Q: Which surface of the bacterial ribonuclease VapC does this nanobody cover?

Target: MKGSRKDRRKGKMKKVLDAHALMAYFEREPAYEKVKELLSSAAEKDNNLLMTSVNYGEVYYSVLREFGQTKAEDIDRIIDTFPIDIIEVDKNLAREAAKFKATKKMSYADCMAAALAKLHKAEVITGDKEFKEVEKEIKICWV

Starting nanobody: QVQLQESGGGLVQPGGSLRLSCAASGTDFSELNLGWYRQAPGKERELVASINSLGRTNYAESVEGRFTISRDNVKNTLYLQMNSLKPEDTAMYYCRDLMFTSWGQGTQVTVSS

A: A mostly helical face, where the target's hydrophobic Y25, L39, I78 and F82 lie among charged residues such as K36, D74 and R77. All structures and outcomes here are computed, not measured. Numbering runs sequentially along each chain, without an antibody scheme, and every edit is in the binder.

Q: The first candidate changes F to T at position 100 and T to G at position 101, in CDR3. F100 makes a backbone hydrogen bond to target K71, and T101 rests against target F67. Does this make a better binder?

A: No, a far worse one is predicted. No reliable bound arrangement emerges, and the effects of the two edits cannot be separated.

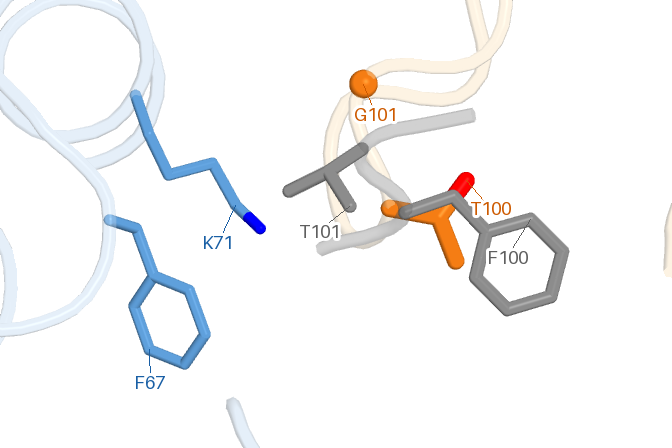
F to T at position 100 and T to G at position 101 near target F67 and K71, with old side chains gray, new ones orange and target residues blue. Here and below, any dashes link polar atoms that lie close in one sampled model; only those that persist from model to model count as bonds in the text.

Q: In CDR2, L54 touches target L39, S40 and F82. Does L to V at position 54 make the association less stable?

A: Yes, much less stable in the prediction, with no dependable placement. The shorter valine may give up packing that this design needs.

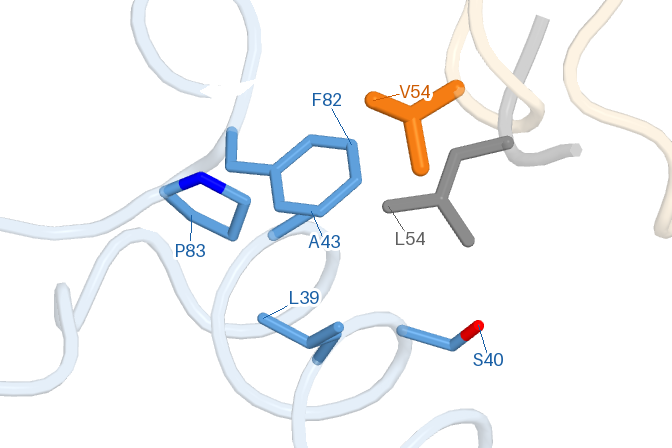
L to V at position 54, near target L39, S40 and F82.

Q: S53 hydrogen-bonds to target Y25. Does S to L at position 53 gain affinity?

A: No, predicted affinity drops sharply, so the starting design remains the baseline. The binding geometry becomes uncertain; perhaps leucine sacrifices the hydrogen bond without fitting well enough to compensate.

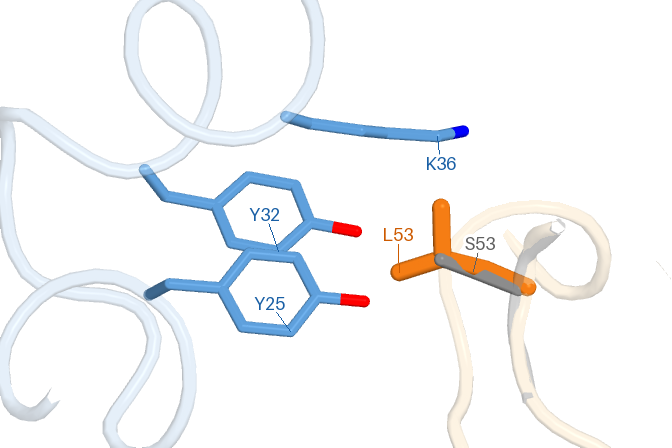
S to L at position 53, laid onto the earlier design's pose, near target Y25, Y32 and K36.

Q: Would S to F at position 53 with L to V at position 54, disturbing those same contacts, hurt the grip?

A: No, the modelled grip improves, and this becomes the baseline. F53 lies against target Y25, K36, L39 and S40, while V54 meets target A43. Since valine alone fares badly, the ring probably compensates by covering surface that L54 vacates.

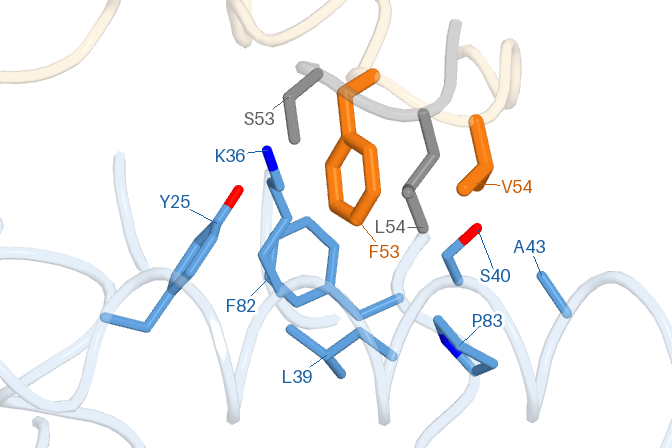
S to F at position 53 and L to V at position 54, near target Y25, K36, L39 and A43.

Q: N58 hydrogen-bonds to target R77 and touches target T81. Does N to K at position 58 improve the binder?

A: No, it is predicted to be worse. Lysine forms a salt bridge with target D80, but the bond to R77 goes, as do framework contacts with target D74 and R77. Those losses may outweigh the bridge.

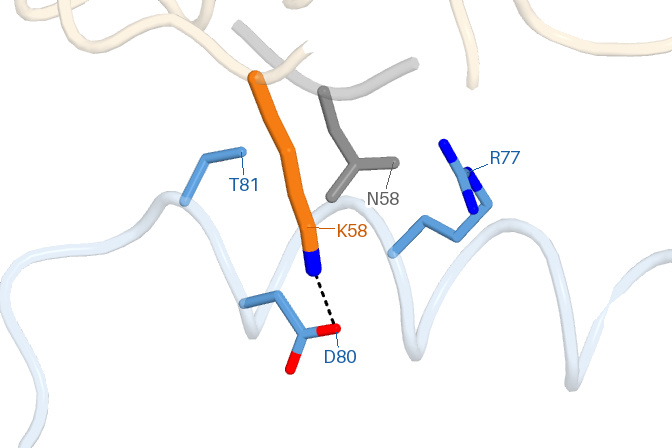
N to K at position 58, near target R77, D80 and T81.

Q: Take F to M at position 53 with N to D at position 58, replacing the ring on target Y25 and L39 and the amide bonded to target R77. Is the complex less stable?

A: No, computed stability is about the same, and the baseline stays. M53 keeps only L39, while D58 forms a salt bridge with R77. The charge pair may offset the reduced packing.

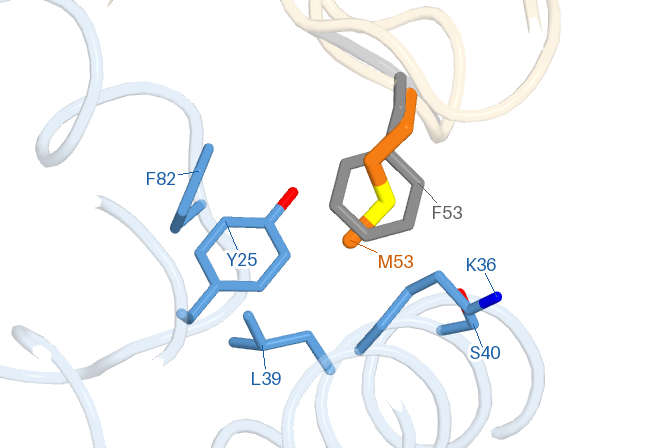
F to M at position 53, near target Y25, K36, L39 and S40.

Q: N52 hydrogen-bonds to target T81, including its backbone, and touches target F82. Does N to S at position 52 raise affinity?

A: Yes, predicted affinity improves, and the edit is kept. Serine retains the backbone bond and nestles against both residues. Its smaller size may let CDR2 settle, since F53 now reaches F82 and R56 bonds to target N48.

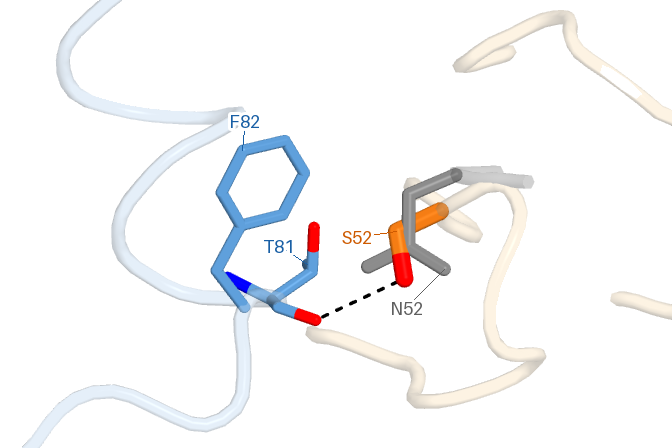
N to S at position 52, near target T81 and F82.

Q: N58 now only grazes target D80 and T81, as F100 does target K71. Would N to K at position 58 with F to T at position 100 weaken binding?

A: No, binding is expected to strengthen, and both join the baseline. K58 pairs with target D80, while T100 just brushes target K71 and D74. Lysine may cost less now that position 58 has no bond to target R77 to lose, though neither edit can take sole credit.

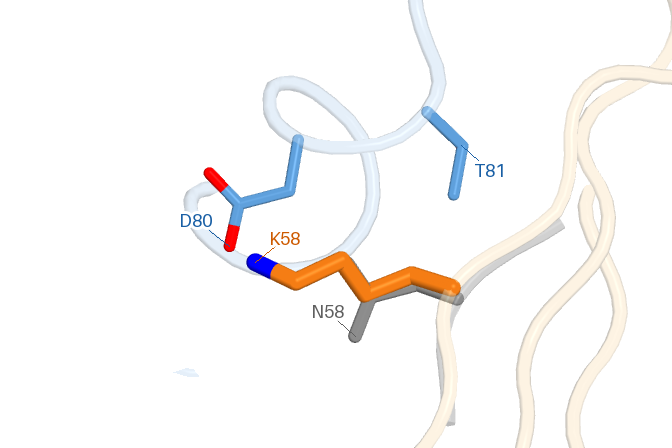
N to K at position 58, near target D80 and T81.

Q: F53 sits against target Y25, K36, L39 and F82. Does F to N at position 53 give a better binder?

A: No, a much worse one, by prediction. Asparagine hydrogen-bonds to target Y25 and Y32 and still touches K36, but leaves L39 and F82. Polar bonds seem a poor substitute for the ring's packing.

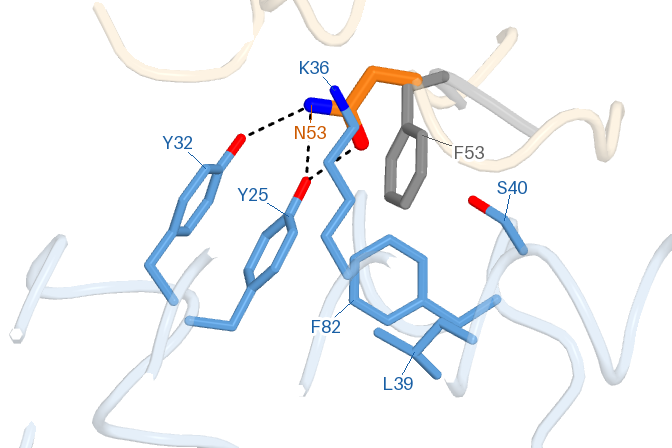
F to N at position 53, near target Y25, Y32, L39 and F82.

Q: In CDR1, E31 bonds to target Y32 and pairs with K36, close to the target's like-charged E33. R56 pairs with target D46, bonds to N48 and touches P83. Do E to K at position 31 and R to T at position 56 destabilize the association?

A: Yes, modelled stability falls greatly. K31 makes only glancing contact, while T56 keeps P83 and bonds to the backbone of target T81, which S52 releases. Losing both salt bridges is a plausible cause.

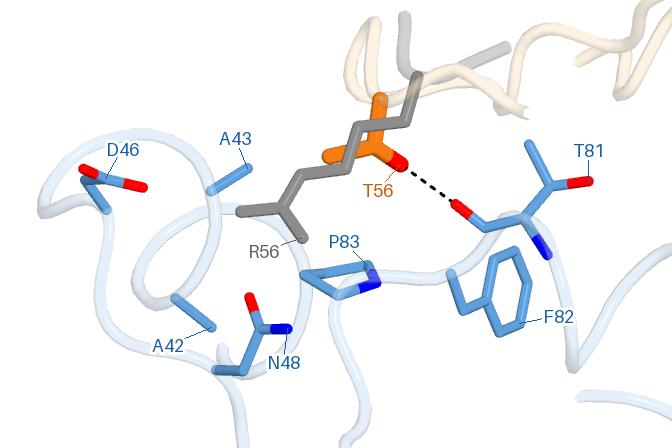
R to T at position 56, near target D46, N48, T81 and P83.

Q: M99 touches target F26 and I78, with a backbone hydrogen bond to target K71. Is M to Q at position 99 an affinity gain?

A: No, computed affinity is essentially unchanged, so methionine stays. Glutamine loses F26 but keeps I78 and the backbone bond, which may suffice.

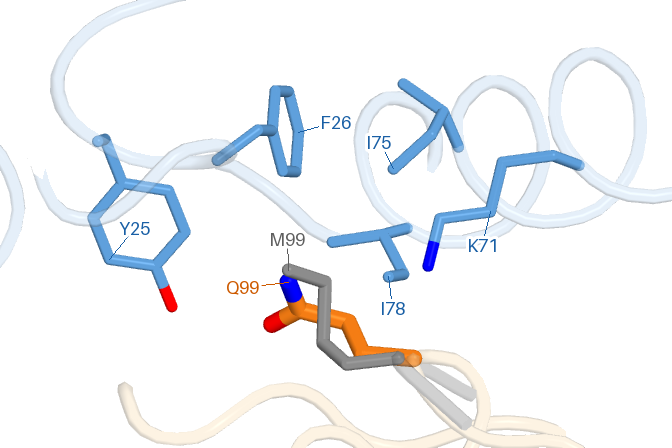
M to Q at position 99, near target F26, K71 and I78.

Q: I51 hardly reaches target T81, and K58 pairs with target D80. Would I to R at position 51 with K to W at position 58 loosen the grip?

A: Yes, weaker binding is predicted. R51 finds no lasting partner, and W58 leans on target R77. The D80 bridge disappears, as does that between R56 and target D46, which may explain the decline.

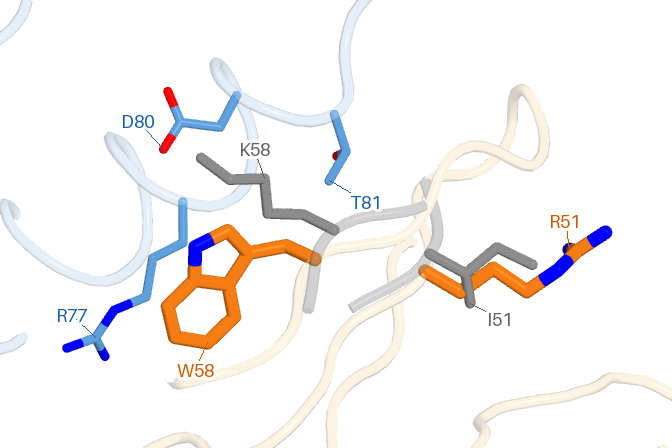
I to R at position 51 and K to W at position 58, near target R77, D80 and T81.

Q: Consider F to S at position 53 with R to A at position 56, replacing the ring on target Y25 and F82 and the partner of target D46. Is this candidate better?

A: No, it is predicted to be far worse and has no convincing docked position. Removing hydrophobic packing and a salt bridge together probably leaves CDR2 poorly anchored.

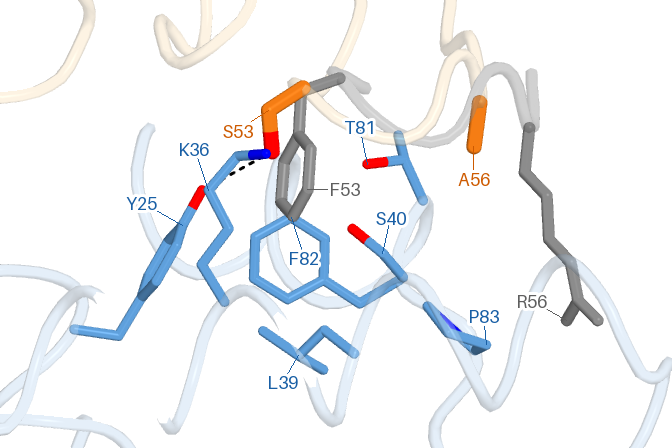
F to S at position 53 and R to A at position 56, near target Y25, L39, F82 and P83.

Q: T101 now has no consistent target contact. Does T to G at position 101 make the complex less stable?

A: No, predicted stability rises, and glycine enters the baseline. It only skims target D74, but M99 gains contact with target Y25. A more flexible backbone may help CDR3 settle in this setting.

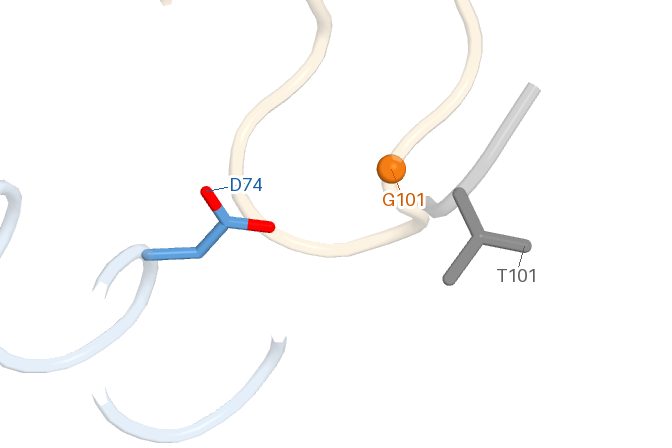
T to G at position 101, near target D74.

Q: R96 forms a salt bridge with target D74, and L98 touches target D74 and I78. Do R to D at position 96 and L to V at position 98 increase affinity?

A: No, they reduce modelled affinity. V98 keeps both contacts and adds a backbone bond to target K71, whereas D96 has no stable partner. The charge reversal is the likelier cause, though it is not isolated.

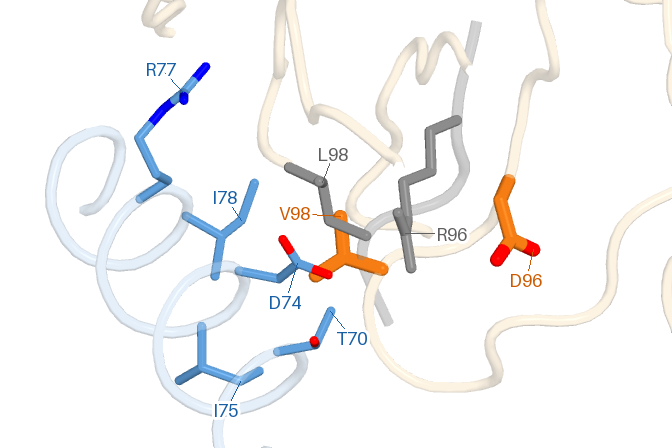
R to D at position 96 and L to V at position 98, near target D74, R77 and I78.

Q: E31 now bridges to target R28 and K36 and bonds to target Y32. Would E to D at position 31 hurt binding?

A: No, it is expected to hold steady, and glutamate stays. Of those bonds, the shorter aspartate keeps only the K36 bridge, suggesting that this one matters most.

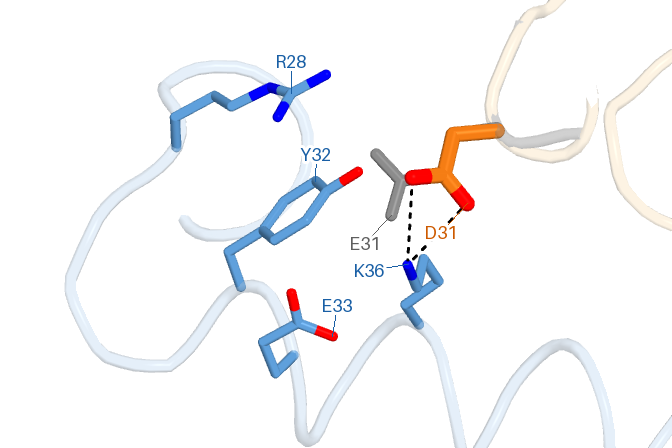
E to D at position 31, near target R28, Y32 and K36.

Q: Near E31 and its salt bridges, N33 bonds to target Y25 and touches target I78. Do E to Y at position 31 and N to Y at position 33 make a better binder?

A: No, the prediction is far worse. Binder Y31 rests on target R28 and Y32 without salt bridges. Binder Y33 keeps the hydrogen bond and presses against target Y25, I78 and F82, while F53 and M99 lose Y25. Lost charge and crowding may both contribute.

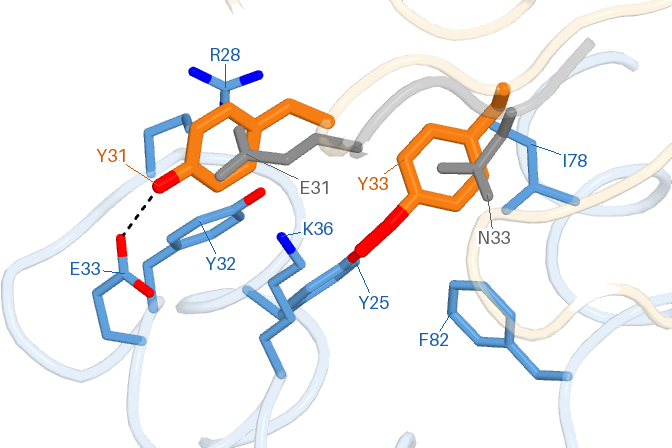
E to Y at position 31 and N to Y at position 33, near target Y25, R28, Y32 and I78.

Q: Which design comes out best overall?

A: The baseline carrying S52, F53, V54, K58, T100 and G101. It is predicted to bind far better than the starting nanobody, with a confidently modelled interface.

Its sequence: QVQLQESGGGLVQPGGSLRLSCAASGTDFSELNLGWYRQAPGKERELVASISFVGRTKYAESVEGRFTISRDNVKNTLYLQMNSLKPEDTAMYYCRDLMTGSWGQGTQVTVSS

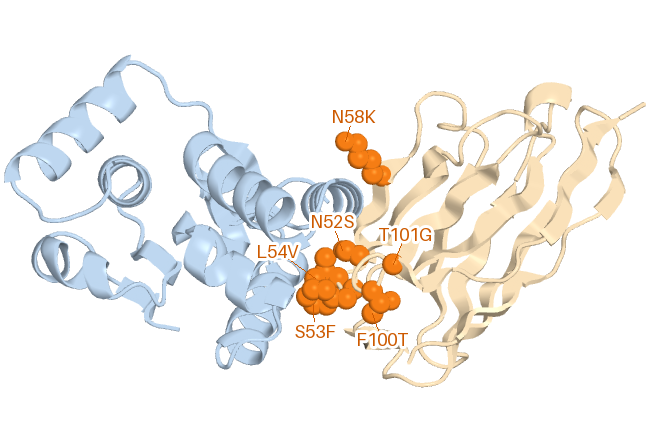
The whole final complex, with the target pale blue, the binder pale orange and side chains that differ from the start as orange spheres.

Q: What does this target want from a binder?

A: The predictions favor an aromatic ring at position 53 against target Y25, L39 and F82, flanked by a small serine at 52 and a valine at 54. Binder N33 supplies a compact hydrogen-bond partner for Y25, and L98 and M99 cover target I78, with glutamine tolerated at 99.

Around that core they favor complementary charges: an acid at 31 for target K36, arginine at 56 for target D46 and arginine at 96 for target D74. Lysine at 58, threonine at 100 and glycine at 101 suit the remodelled interface, although each also appears in a poorer candidate.

They disfavor small polar residues at 53, leucine there in the starting loop, shortening 54 without compensating packing, tyrosines at both 31 and 33, and combinations that strip away the surrounding salt bridges.